# Side-chain swaps in a nanobody against PhnL

The site on this bacterial PhnL family phosphonate transport ATP-binding protein posed a mixed chemical problem. A glycine-rich loop and the start of a helix offered backbone polar groups, nearby strands exposed hydrophobic side chains, and lysines and arginines added positive charge. A binder had to cover the greasy surface without leaving buried polar groups unpaired. All structures and binding effects here were predicted by computation, and none was measured.

Target sequence: MYRLRVENLSKTFVLHHQHGIRLPVLANASLEVESGECVVLHGHSGSGKSTLLRSLYANYLPDQGHIWVKHNDEWLDIVQAPARDVLAVRRQTIGWVSQFLRVIPRISALEVVMQPLLDLGVSRDVCEDKASMLLTRLNVPERLWNLAPSTFSGGEQQRVNIARGFIVDYPILLLDEPTASLDAKNSAAVVDLILEAKARGAAVVGIFHDESVRNQVADRLHNMATVEAKNDH

Starting nanobody: EVQLVESGGGLVQPGGSLTLSCAASGSIYNFQIMAWYRQAPGKKRELVAGITIDGIAVYADSVKGRFTISRDNAKNSVYLQMNSLRAEDTAVYYCAVNEPGSEDLAHWGQGTLVTVSS

In silico complex, binder last:
């Protein structure tokens, strides 16, 4: 059963539009991901992996193509969907774990992790229990839970970021090098979370440079097509 | 709030080199697009180089082969290596990044002066 279908996606960024300087990043990218499948994007630096992943989260509109997401048992094209529907998809259907957590001032690690589940209307007691379990599994010491992550190491910040990304059982997970800043012990905890998400039927699209992590989670590699960069002037 | 701090400008002789740096803060995500622009006295601001999150770069024709843009996503920073500098490269150099969730380059630094003079 497919959860995600990307059809002929193309994207060019335009800098200083009066001069027409163009950055073609994606050309006719197509991808299908099944329930319980982890697909790893594979290609050279500059092949558009991160741009593709961000497009799947609806951060930027493509120039051409469609992104079909299985949302509430119905197919929705997030390229053409109204903003209200895209926000609903981000809330309950597609989870995003970026490579780095940037500081969120005045919000504790525990609150950061709980927020996506709270936004779905789940009771605070349940959210706190799940957040605490995730922080424990990711080896975040309890003394840090009520502190803002701005004071944490990069690895601690990333583990908070990962906990936030896994607190909701998203049917689709987008993972941008989630273990890049983690040691082997903490990377193994993240691999376990990914394998559990796959077992519950999540469709996973990821970027993983660490071969050991990639080999443990990937069902297949998706080769990125090469796009030649061109200056209009 | 997005804040950009440029550094690395200065006085250099023709044929010399400089590296410009720009540290960005105030976004929970890495910027999709980071760029360097410059403005010489009496002239309009012009693009020097741009780079995407994927590392795809473009350059103005006047700097191709002499300048190299790069970024460090862990530090949310962008760099401009300027080699074989010429007098016409004299300008205030500005770092720019996109508005989060938009393609528009909406955030700009204060600029750093590069003077190329014999």

Residues were numbered sequentially along each chain, without an antibody scheme. Each step modified the template, meaning the best design so far.

## Step 1: Asp54→Tyr and Glu103→Asp

Swapping Asp54→Tyr in CDR2 and Glu103→Asp in CDR3 was expected to reduce affinity sharply. Binder Asp54 had hydrogen-bonded to the backbone of target Gly46, Lys49, Ser50 and Thr51. A helix start suits a small carboxylate, which tyrosine could hardly imitate. The variant could not be placed reliably on the target, however, so this remained an inference.

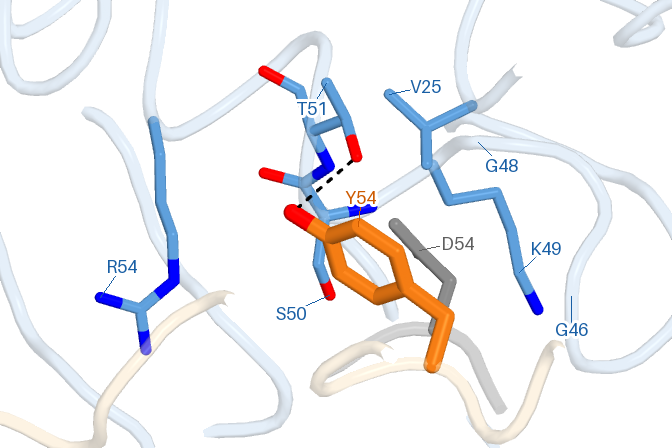
Asp54→Tyr near target Gly46, Lys49, Ser50 and Thr51, with the old side chain gray, the new one orange and target residues blue. In every panel, a dashed line is a polar contact in that particular model; the description keeps to bonds found in a majority of the models.

## Step 2: Gln32→His and Glu99→Asp

The pair Gln32→His and Glu99→Asp was expected to reduce affinity. In CDR1, Gln32 had rested against target Phe13 and Tyr60 while hydrogen-bonding to Thr51 and Arg54. Histidine engaged only Tyr60, suggesting that a rigid ring could not reproduce the flexible amide's bonds. Binder position 99 made no lasting contact in either form.

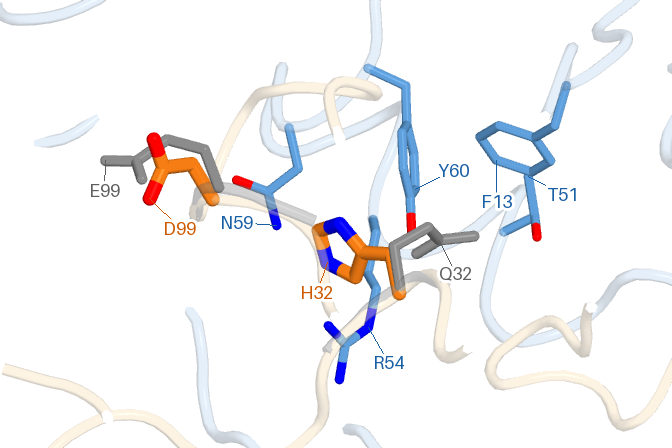
Gln32→His and Glu99→Asp, with target Phe13, Thr51, Arg54 and Tyr60.

## Step 3: Thr52→Ser and Val58→Ala

Two CDR2 swaps, Thr52→Ser and Val58→Ala, were together expected to enhance affinity. Both old side chains had touched target Leu23, and the valine also Ile21, whereas their replacements only grazed that strand. Binder Ile56 gained contacts with target Leu23 and Pro24, so the trimming may have let the loop settle differently. Both swaps entered the template.

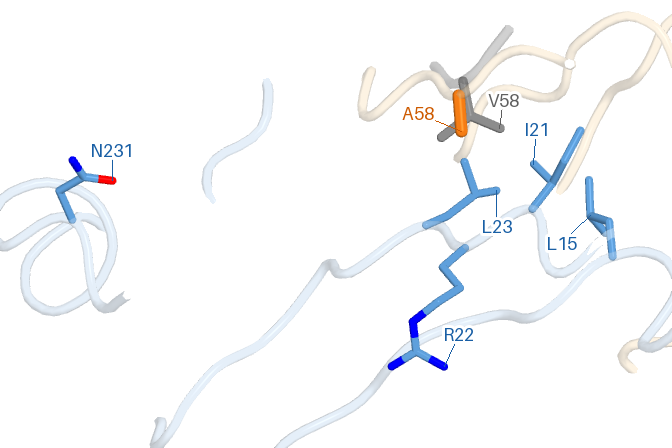
Val58→Ala beside target Ile21, Arg22 and Leu23.

## Step 4: Gln32→Tyr and Leu105→Phe

A large reduction in affinity was expected from Gln32→Tyr with Leu105→Phe. The tyrosine reached target Val25 and kept the bond to Thr51, but lost the one to Arg54. In CDR3, Phe105 met target Leu15 while binder Ile33 lost it. The added aromatic surface apparently did not repay these losses.

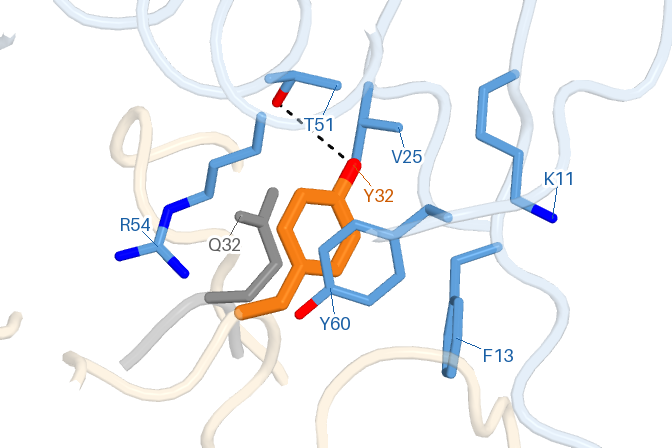
Gln32→Tyr among target Phe13, Val25, Thr51, Arg54 and Tyr60.

## Step 5: Asn30→Tyr and Glu103→Ile

Combining Asn30→Tyr with Glu103→Ile was expected to reduce affinity. In CDR1, Tyr30 added a hydrogen bond to target Gln99 and contact with Phe100. Binder Ile103 still lay against target Phe13 and Tyr60 but could not form glutamate's salt bridge with Lys11, a loss that probably outweighed the gains.

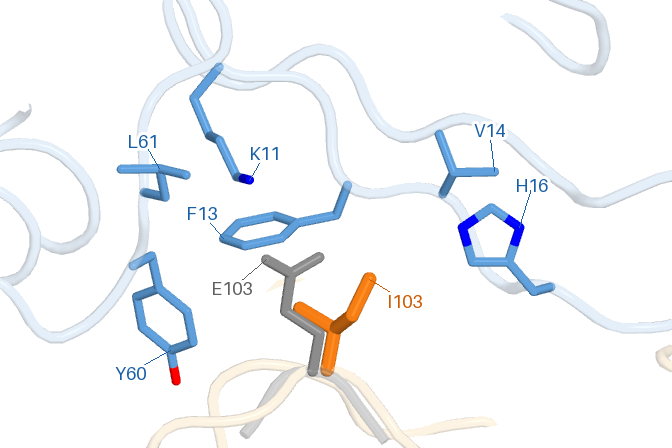
Glu103→Ile with target Lys11, Phe13 and Tyr60.

## Step 6: Ile53→Phe and Glu103→Asn

With Ile53→Phe and Glu103→Asn, expected affinity fell steeply. Neutral Asn103 lost the salt bridge to target Lys11 and the contact with Tyr60. In CDR2, Phe53 added contact with target Arg54, but binder Ile56 left target Leu23 and Pro24. Both lost charge and added bulk could have contributed.

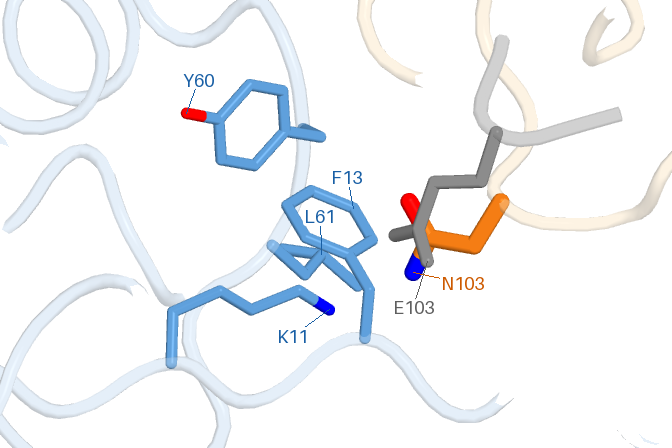
Glu103→Asn near target Lys11, Phe13 and Tyr60.

## Step 7: Asn30→Ser and Glu103→Asp

Asn30→Ser plus Glu103→Asp was expected to reduce affinity. Aspartate preserved the salt bridge to target Lys11 but no longer reached Tyr60, hinting that length mattered as well as charge. Binder Ser30 gained a hydrogen bond to target Arg102, while binder Gln32 lost its bond to target Arg54.

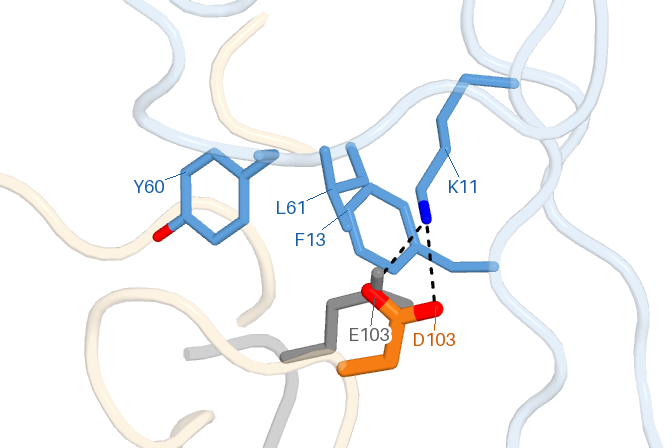
Glu103→Asp beside target Lys11, Phe13 and Tyr60.

## Step 8: Asn98→Ala and Asp104→Glu

The CDR3 swaps Asn98→Ala and Asp104→Glu left expected affinity essentially unchanged. Alanine gave up a hydrogen bond to target Tyr60, which instead bonded to binder Gln32 and the backbone of Gly101. Neither acid at binder position 104 held a lasting contact. The template stayed as it was.

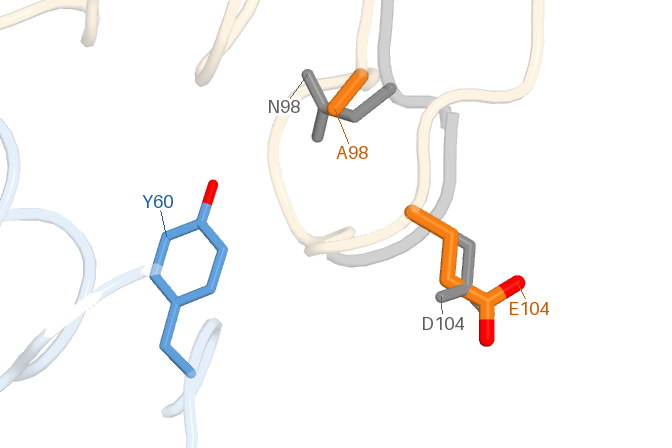
Asn98→Ala and Asp104→Glu, with target Tyr60.

## Step 9: Ala57→Tyr and Glu103→Leu

Together, Ala57→Tyr and Glu103→Leu were expected to reduce affinity greatly. Leucine kept the contacts with target Phe13 and Tyr60 but forfeited the Lys11 salt bridge, a likely cost. In CDR2, Tyr57 reached target Asn231, while elsewhere binder Gln32 lost its bond to target Arg54.

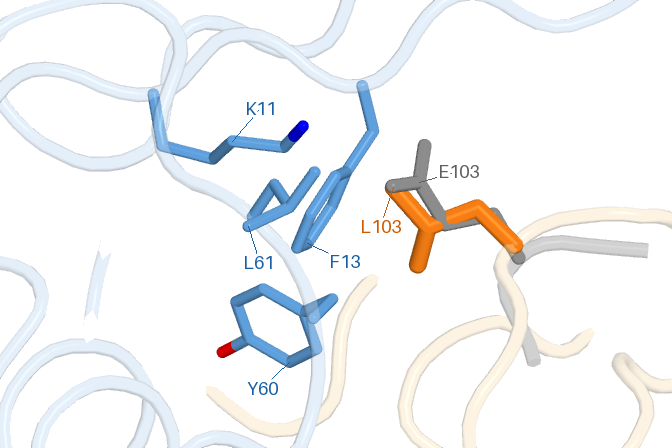
Glu103→Leu with target Lys11, Phe13 and Tyr60.

## Step 10: Tyr59→Phe and Ser102→Phe

Reduced affinity was expected for Tyr59→Phe in CDR2 with Ser102→Phe in CDR3. Before and after, these positions only brushed target Ile21 and Tyr60, respectively. Binder Tyr29 lost contact with target Arg54, but that had also happened without penalty in step 8. The contacts did not explain this result.

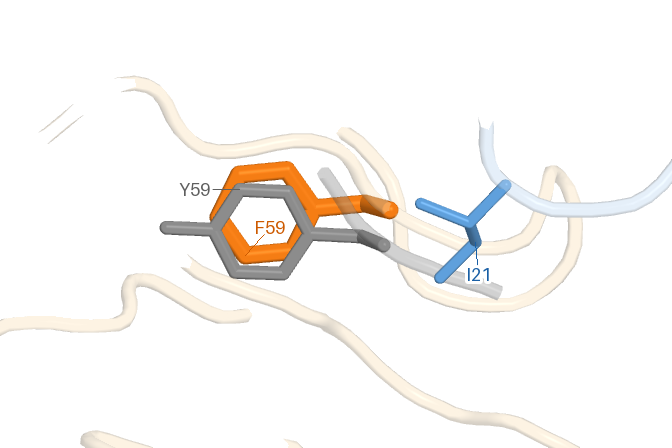
Tyr59→Phe near target Ile21.

## Step 11: Ile28→Val and Glu103→Asp

Shortening two side chains through Ile28→Val and Glu103→Asp was expected to reduce affinity. In CDR1, valine lost isoleucine's hydrophobic contacts with target Phe100 and Leu101. Aspartate again held target Lys11 and Phe13 but missed Tyr60. Lost reach at either position could have been responsible.

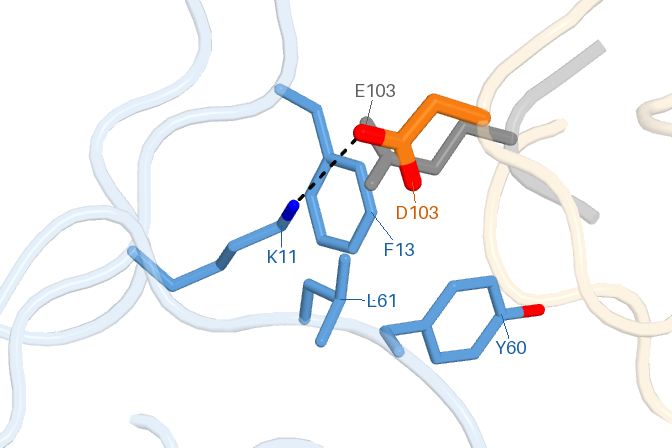
Glu103→Asp among target Lys11, Phe13, Tyr60 and Leu61.

## Step 12: Ile28→Leu and Gln32→Tyr

Expected affinity dropped sharply with Ile28→Leu and Gln32→Tyr. Binder position 28 shifted from target Phe100 and Leu101 to Arg102 and Val103. The tyrosine stayed against target Phe13 and Tyr60 but made neither of glutamine's hydrogen bonds, again suggesting that packing alone was insufficient there.

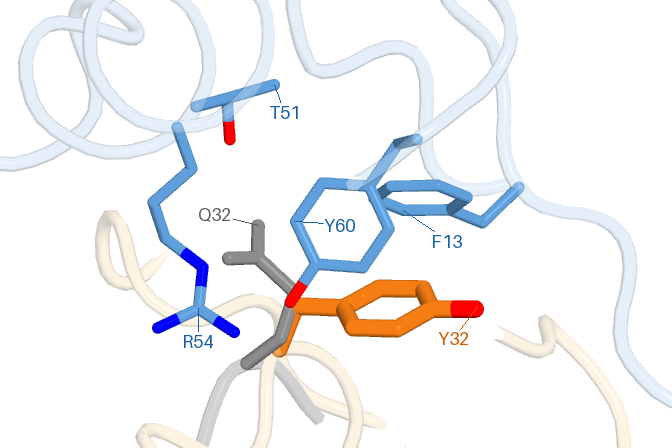
Gln32→Tyr with target Phe13, Thr51, Arg54 and Tyr60.

## Step 13: Asn30→Arg and Asn98→Ala

No appreciable change in affinity was expected from Asn30→Arg with Asn98→Ala. Binder Arg30 kept its backbone bond to target Arg54 and added a hydrogen bond to Gln99, while alanine lost the bond to target Tyr60. As in step 8, binder Asn98 seemed dispensable, though gain and loss might have cancelled. Neither swap was kept.

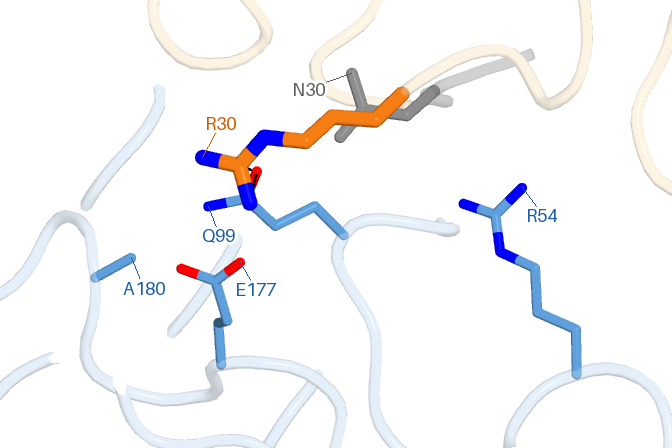
Asn30→Arg near target Arg54 and Gln99.

## Step 14: Pro100→Asp and Ser102→Arg

In CDR3, Pro100→Asp and Ser102→Arg were expected to enhance affinity. Proline had made no lasting contact, whereas aspartate formed a salt bridge with target Arg102. The backbone of binder Gly101 also gained a bond to target Tyr60, which the binder's new arginine only grazed. The charge pair was a plausible cause, although it was not tested alone. Both swaps joined the template.

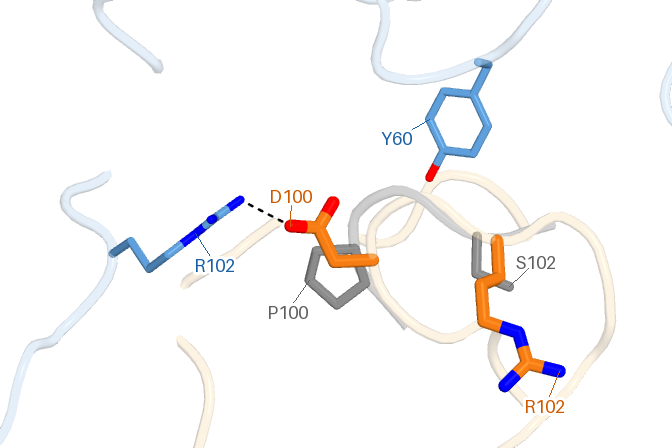
Pro100→Asp and Ser102→Arg, with the target's Tyr60 and Arg102.

## Step 15: Gln32→Tyr and Gly101→Ser

Gln32→Tyr alongside Gly101→Ser was expected to reduce affinity severely. Tyrosine again bonded to target Thr51 but not Arg54. Serine touched target Tyr60 but lacked glycine's backbone bond to it, and binder Asn98 and Glu103 also lost their hold on that residue. Replacing glycine may have restricted the loop's shape.

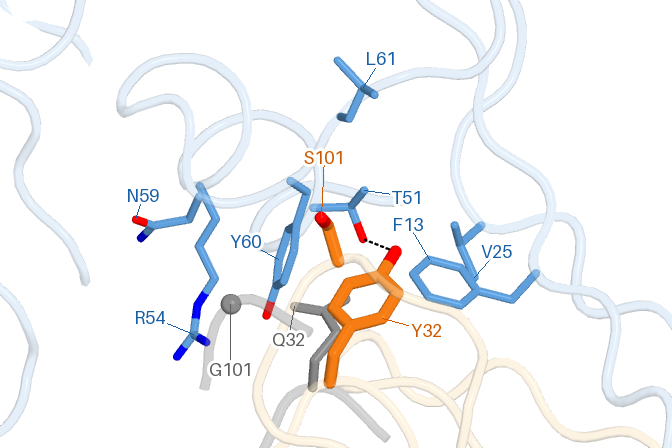
Gln32→Tyr and Gly101→Ser among target Phe13, Thr51, Arg54 and Tyr60.

## Step 16: Gln32→His and Asp100→Pro

A large loss of affinity was expected from Gln32→His with the reversion Asp100→Pro. Histidine bonded to target Thr51 but missed Arg54. Proline removed the salt bridge to target Arg102, and binder Gly101 lost its bond to target Tyr60. Both sets of polar losses probably contributed.

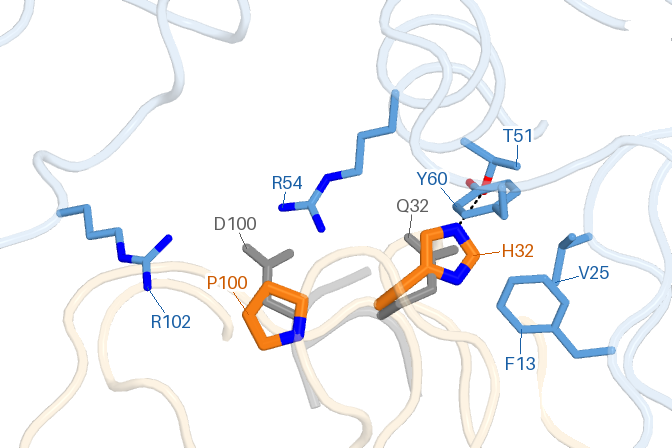
Gln32→His and Asp100→Pro, with target Thr51, Arg54, Tyr60 and Arg102.

## Step 17: Asn30→Gln and Gly55→His

The swaps Asn30→Gln and Gly55→His were expected to enhance affinity. Glutamine retained asparagine's backbone bond to target Arg54 and its contact with Phe100. In CDR2, His55 only skimmed target Ser45, and elsewhere binder Glu103 lost contact with target Tyr60. These contacts offered no clear reason for the gain. Both swaps were kept.

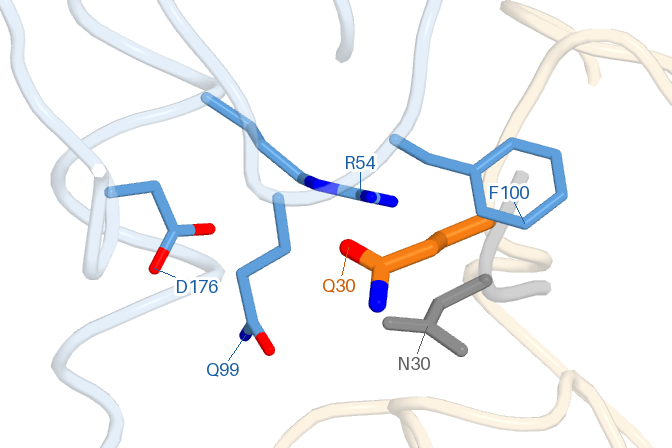
Asn30→Gln near target Arg54, Gln99 and Phe100.

## The resulting design

The best design carried Asn30→Gln, Thr52→Ser, Gly55→His, Val58→Ala, Pro100→Asp and Ser102→Arg. Together they were expected to enhance affinity greatly over the start, and the interface was modelled with confidence.

Final sequence: EVQLVESGGGLVQPGGSLTLSCAASGSIYQFQIMAWYRQAPGKKRELVAGISIDHIAAYADSVKGRFTISRDNAKNSVYLQMNSLRAEDTAVYYCAVNEDGREDLAHWGQGTLVTVSS

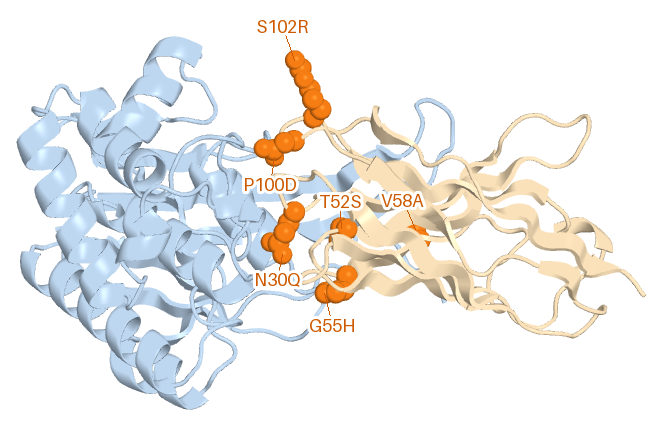
The final complex, with the target pale blue, the binder pale orange and side chains that differ from the start as orange spheres.

## What this target wanted from a binder

The predictions favored three well-placed acids on the binder: Asp54 against the target's glycine-rich loop and helix start, Glu103 paired with target Lys11, and Asp100 paired with target Arg102. They also favored glutamine at binder position 32, the only residue tried there that bonded to both target Thr51 and Arg54, and glycine at 101, whose backbone engaged target Tyr60.

Binder Ile33, Leu47 and Ile56, never varied, covered the target's hydrophobic strands, and small residues were favored nearby at binder positions 52 and 58. Position 30 kept its backbone bond with every side chain tried.

The predictions disfavored designs with rings at binder positions 32 or 54, or with a neutral or shorter residue at 103. Because swaps always came in pairs, these preferences remained inferences, but extra bulk repeatedly failed to make up for a lost salt bridge or hydrogen-bond network.